Editing a nanobody against mouse butyrophilin-like protein 1

The target is the Ig-like V-type domain of mouse butyrophilin-like protein 1.

Target sequence: PLVHMTGPENDGIRVLCSSSGWFPKPKVQWRDTSGNMLLSSSELQTQDREGLFQVEVSLLVTDRAIGNVICSIQNPMYDQEKSKAIL

Starting nanobody, numbered sequentially along the chain: EVQLQASGGGFVQPGGSLRLSCAASGAVSNILAAGWFRQAPGKEREFVSAISWSDAPKHYYADSVKGRFTISRDNSKNTVYLQMNSLRAEDTATYYCAWEILDSRGEPERYWGQGTQVTVSS

Folding the sequences together gives this model.
């Protein structure tokens, strides 16, 4: 997965996570370094030219105590998880 | 190497049924999942259905085929099936199977079949 900061917003910093090449539609979640789930701000899903799913999710980080956030993407059919942290 | 053989396509009238098969052969081990995609003339390929290769398999369907198509597998034959009922003209497409199999490093690798033609027309 590709993870970007899109920059500061009034309440915090927006972080974007994107990934492609999935079937079926993947499950995406944001977590802190302790493993606690963070609620996504938005989610967009599309299909590419080969019919594989692309996802794009964002998180607005307002709590300075969270530190790093992790975007975790998992195929719901089996125990494969791909993740990437952002500082 | 893994090879995929898709079959079962054909010509059928609207409302009819077809059953597609896709058998995997070669160095097949540690299968994760299999599925079906389709591509109509002049359109991009789209997801149709998927099934996991676990003891309690999970099944997934595109909204356009739910209730009409059923995916299944036979683990002893390394084969995935797609039972297509209540076929419509818009189901006309080349159907491709896709498999995900762990490679030697434990990473999923995807394999595609060559496709089988389904034509629904009166």

All structures and effects on binding described here are computed, not measured.

1. With the starting nanobody as the reference, what does R110I in CDR3 do? Prediction: The edit is deleterious. R110 packs against target F23 and L52 and hydrogen bonds to the backbone of target G21. Isoleucine keeps the packing but cannot form that bond, and binder F47 also loses its backbone hydrogen bond to target Q47. New packing by binder A98, E100 and W112 apparently fails to compensate, which suggests that arginine's polar tip matters.

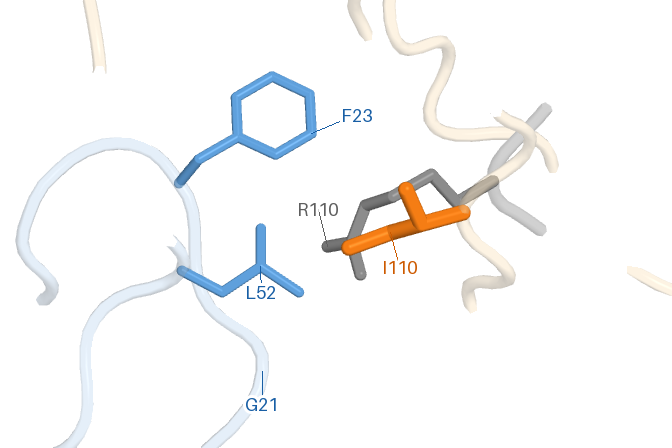
R110I beside target G21, F23 and L52, with the old side chain gray, the new one orange and target residues blue. Each close-up shows one of several predicted models, with close polar atoms joined by dashes; the text counts only contacts that most of the models share.

2. How does a variant with K58I in CDR2 and E100M in CDR3 fare? Prediction: Predicted binding is greatly reduced. In the reference, K58 hydrogen bonds to the backbone of target P76, while E100 lies against target F23 and hydrogen bonds to target Y78. The variant cannot be placed reliably on the target. Both replacements remove a polar group that has a partner, but their effects cannot be separated.

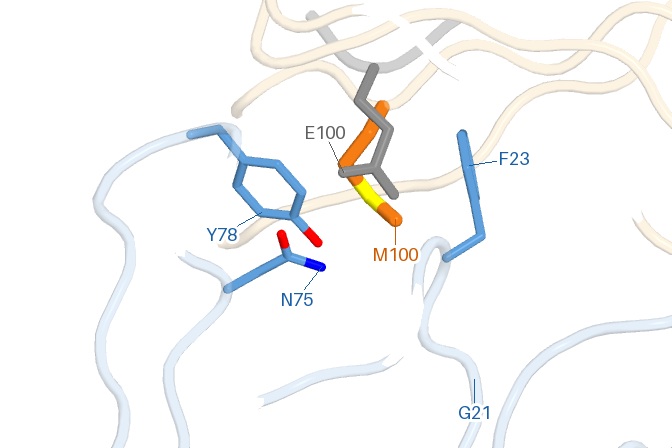
E100M with target G21, F23, N75 and Y78.

3. What follows from combining A56G in CDR2 with L102K in CDR3? Prediction: The pair is beneficial. Neither position touches the target consistently, before or after, and the only new contact is between binder P108 and target Y78. Glycine allows more backbone shapes and lysine suits solvent better than leucine, so an indirect effect on the loops is possible, though neither edit can be credited alone. This variant becomes the reference.

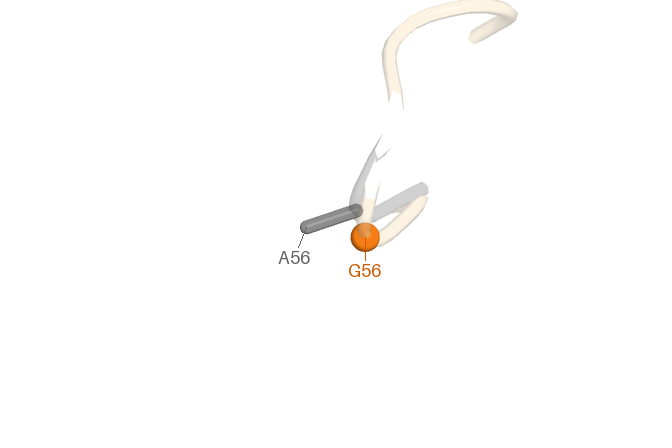
A56G, with no target residue near enough to draw.

4. What happens with A33V in CDR1 and P108T in CDR3 together? Prediction: Predicted binding is essentially unchanged. Valine keeps alanine's contacts with target M77 and Y78 and reaches target F23 too. Threonine only grazes target Q80, whereas proline rests on both Y78 and Q80. Binder K58 picks up target M77, but binder A50 loses it, and binder Y60 loses its packing and hydrogen bond with target P76. Gains and losses may cancel, and neither edit is kept.

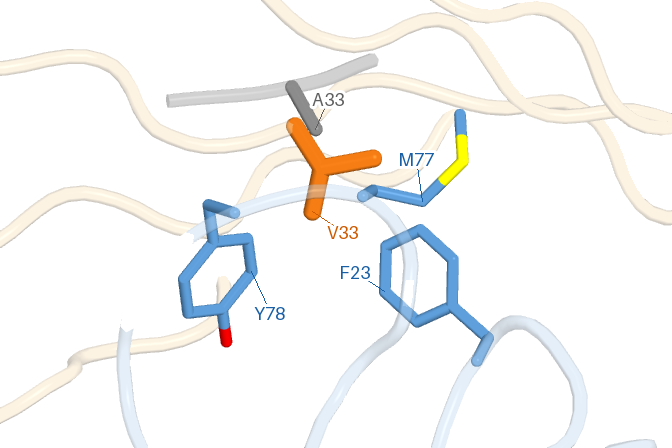
A33V with target F23, M77 and Y78.

5. What is the effect of S52I in CDR2? Prediction: It is strongly deleterious. The binder's small S52 sits against target M77, and with isoleucine there the model finds no dependable binding arrangement. A hydrophobic residue might seem a good partner for methionine, but the larger, branched side chain may not fit, or the serine hydroxyl may be needed.

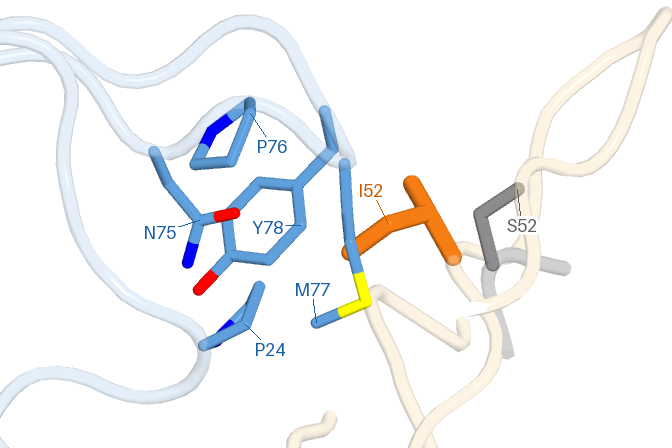
S52I with target P24, P76, M77 and Y78.

6. How does the design respond to E100H in CDR3? Prediction: Predicted binding is sharply reduced. Glutamate offers a flexible stem to target F23 and a carboxylate to the hydroxyl of target Y78, and the histidine variant has no trustworthy placement. Histidine can also form hydrogen bonds, so polarity alone seems insufficient, and glutamate's shape or charge may be required.

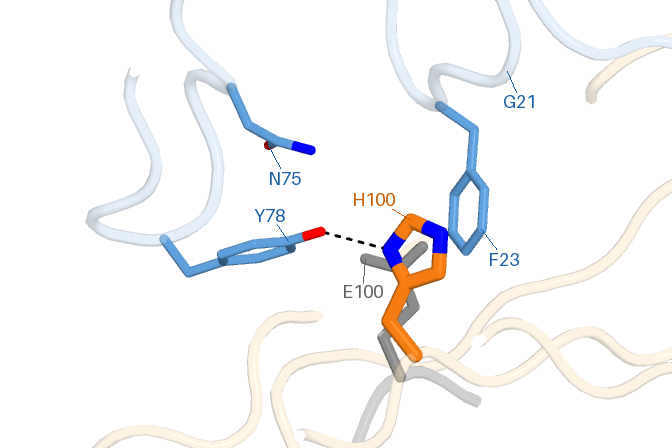
E100H with target G21, F23, N75 and Y78.

7. What does A34M in CDR1 do? Prediction: Predicted binding is improved. Alanine has no consistent contact with the target, and methionine only brushes target F23. Elsewhere, binder E107 gains a hydrogen bond to target Q80. The longer side chain may fill space within the nanobody and adjust CDR3, but the contacts do not establish this. A34M joins the reference.

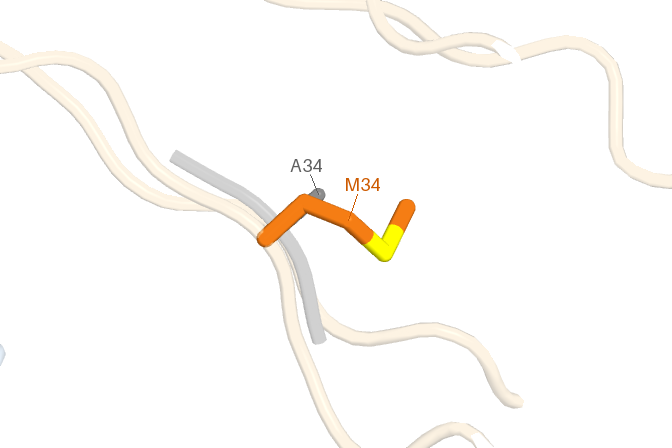
A34M, with no target residue within drawing range.

8. What comes of L32W in CDR1? Prediction: The edit is strongly deleterious. Leucine lies against the ring of target Y78, and the tryptophan variant gives no reliable complex. Two aromatic rings can stack well, but the bulky indole probably lacks room or a suitable angle here.

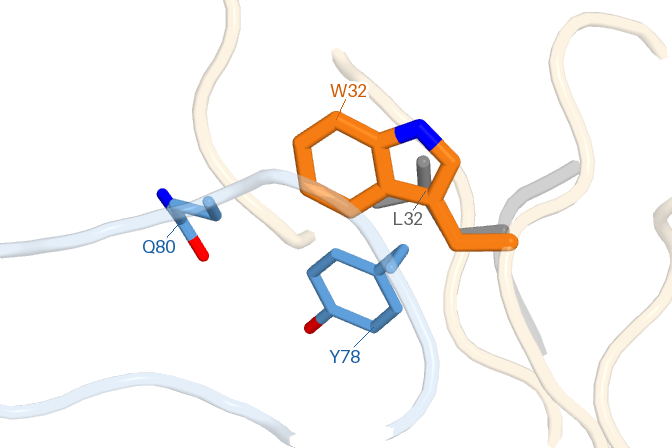
L32W with target Y78 and Q80.

9. What if L32W in CDR1 is paired with R110W in CDR3? Prediction: Predicted binding is again greatly reduced. The edits replace the leucine on target Y78 and the arginine that contacts target G21, F23 and L52, and the position of the nanobody becomes uncertain. Because L32W does this by itself, the variant shows only that R110W does not rescue it.

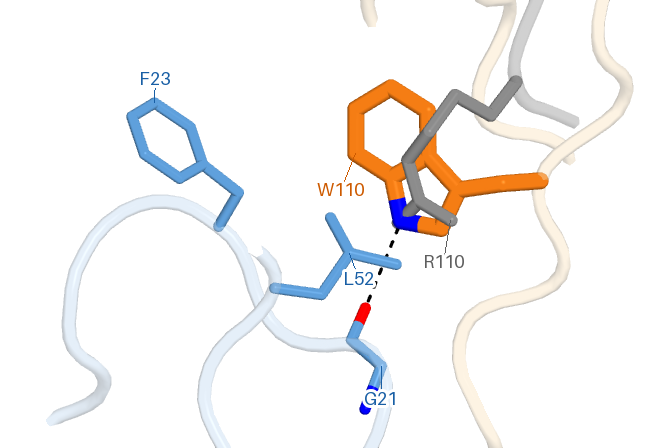
R110W with target G21, F23 and L52.

10. How does I51L in CDR2 affect the design? Prediction: It is strongly deleterious. Binder I51 makes only glancing contact with target M77, yet moving its branch point by one carbon leaves no convincing model of the complex. The contacts do not explain this. Isoleucine may support the shape of CDR2 from within the fold.

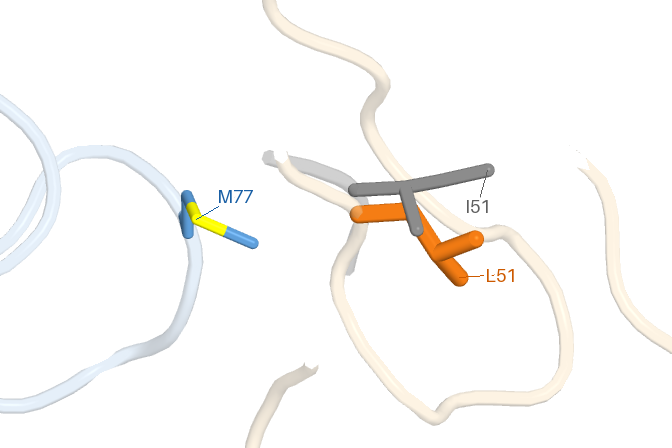
I51L with target M77.

11. What does the variant with S52F in CDR2 do? Prediction: Its predicted binding is far lower than the reference's. A large aromatic ring replaces the serine next to target M77, and no dependable arrangement emerges. As with isoleucine, crowding is a plausible cause, although phenylalanine also lacks the hydroxyl.

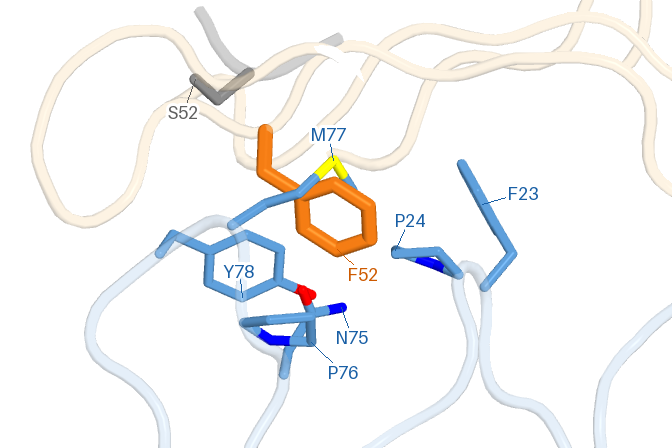
S52F with target F23, P24, P76, M77 and Y78.

12. And what about S52V at the same CDR2 position? Prediction: This too is strongly deleterious. Valine is only modestly larger than serine, yet the serine's contact with target M77 gives way to a complex that cannot be modelled with confidence. Three hydrophobic replacements of different sizes behave alike, suggesting very little spare room, a need for the hydroxyl, or both.

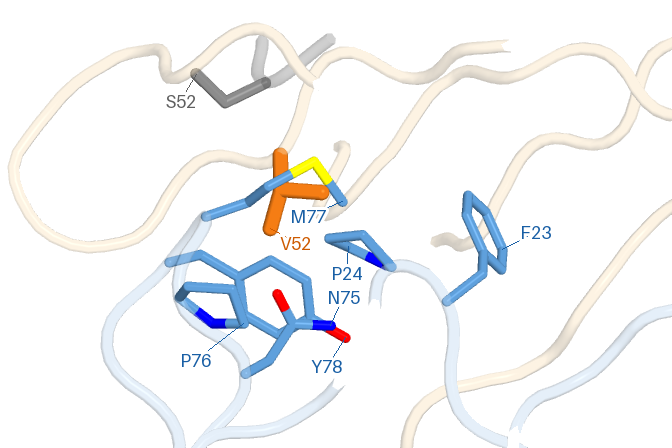
S52V with target F23, P24, P76, M77 and Y78.

13. What results from S52I in CDR2 together with E100L in CDR3? Prediction: Predicted binding is heavily reduced. The reference has serine against target M77 and glutamate against target F23 and Y78, while the variant has no reliable placement. Leucine cannot hydrogen bond to Y78, but S52I is enough to cause this outcome, so the separate effect of E100L is unknown.

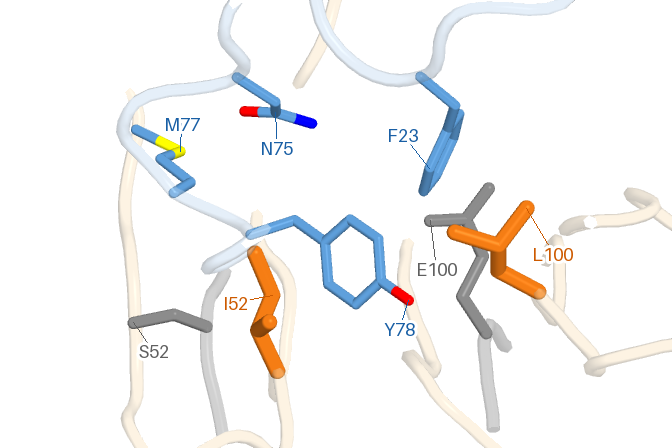
E100L and S52I with target F23, N75, M77 and Y78.

14. What is the effect of A33Q in CDR1? Prediction: The edit is beneficial. Glutamine retains alanine's packing on target M77 and Y78, extends it to target F23, and hydrogen bonds to the F23 backbone. Binder K58 gains contact with M77, while binder A50 and Y60 lose it, and Y60 also leaves target P76. Valine reached the same three residues without a net gain, so the hydrogen bond is the likely advantage, though P108T clouds that comparison. A33Q is carried into the reference.

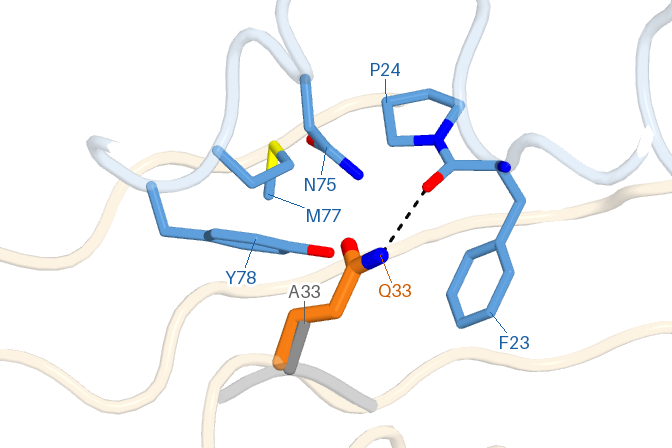
A33Q with target F23, P24, N75, M77 and Y78.

15. How does S104D in CDR3 fare? Prediction: It is about neutral. Neither serine nor aspartate makes a lasting contact with the target, so the added negative charge presumably has no partner there. The reference keeps its serine.

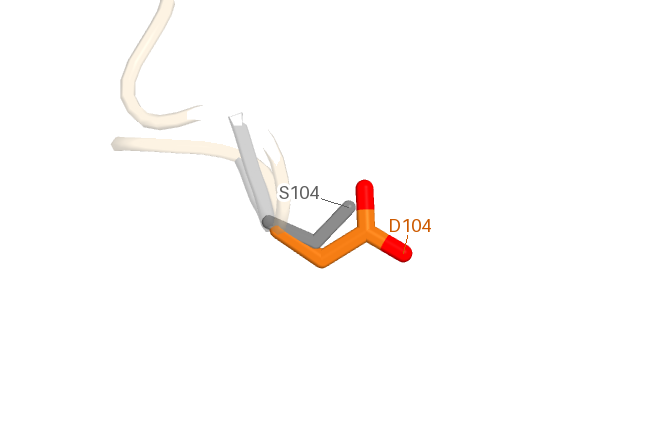
S104D, with no target residue close enough to show.

16. What does E100N in CDR3 do? Prediction: Predicted binding is greatly reduced. Asparagine preserves the hydrogen bond to target Y78 but loses glutamate's packing on target F23, and the nanobody shifts. Binder Q33 and F37 also leave F23, and Q33 leaves target M77, while binder Y60 gains M77 and binder W112 packs against and hydrogen bonds to target E50. Taken with the histidine variant, this suggests that the site needs glutamate's reach or charge as well as a bond to Y78.

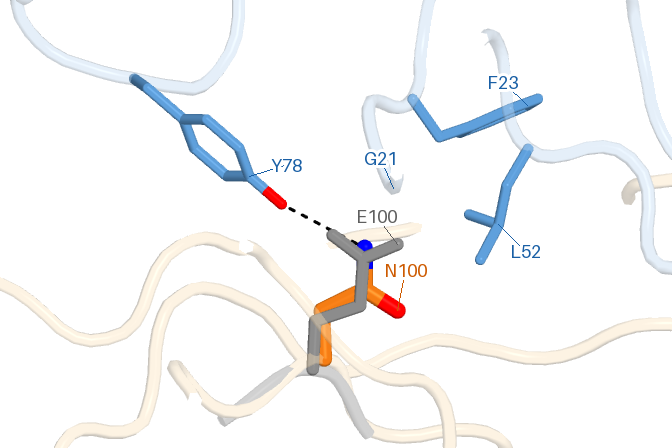
E100N with target G21, F23, L52 and Y78.

The best design overall is variant 14, which carries A33Q, A34M, A56G and L102K. Its predicted binding is greatly improved over the start, and its interface is modelled with moderate confidence.

Its sequence is: EVQLQASGGGFVQPGGSLRLSCAASGAVSNILQMGWFRQAPGKEREFVSAISWSDGPKHYYADSVKGRFTISRDNSKNTVYLQMNSLRAEDTATYYCAWEIKDSRGEPERYWGQGTQVTVSS

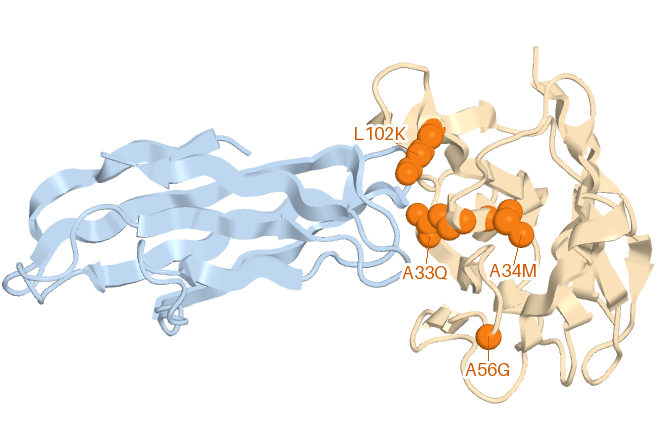
The whole final complex, with the target pale blue, the binder pale orange and the side chains that differ from the start as orange spheres.

The predictions favor a binder that surrounds target F23 and grips the loop bearing target M77 and Y78. Binder Q33, F37, F47, A50, A98, E100 and R110 all pack on F23. Three of these pair a long stem with a polar tip: Q33 bonds to the F23 backbone, E100 to Y78, and R110 to the backbone of target G21. Along the M77 loop, the favored binder residues are leucine at 32 and serine at 52, with isoleucine at 51 and methionine at 34 probably acting indirectly.

Other modelled contacts are sensible to preserve, though none is tested in isolation. In the framework, the aromatic F37 and F47 also cover target L52 and F53, respectively, and R45 forms backbone hydrogen bonds with target R49 and G51. Binder K58 bonds to the backbone of target P76, P108 rests on target Y78 and Q80, and E107 forms a salt bridge with target K82.

The predictions argue against hydrophobic replacements for binder S52, tryptophan at 32, leucine at 51, histidine or asparagine at 100, and isoleucine at 110. They favor keeping the close fit around target M77 and Y78, and placing polar tips where the target offers them a partner.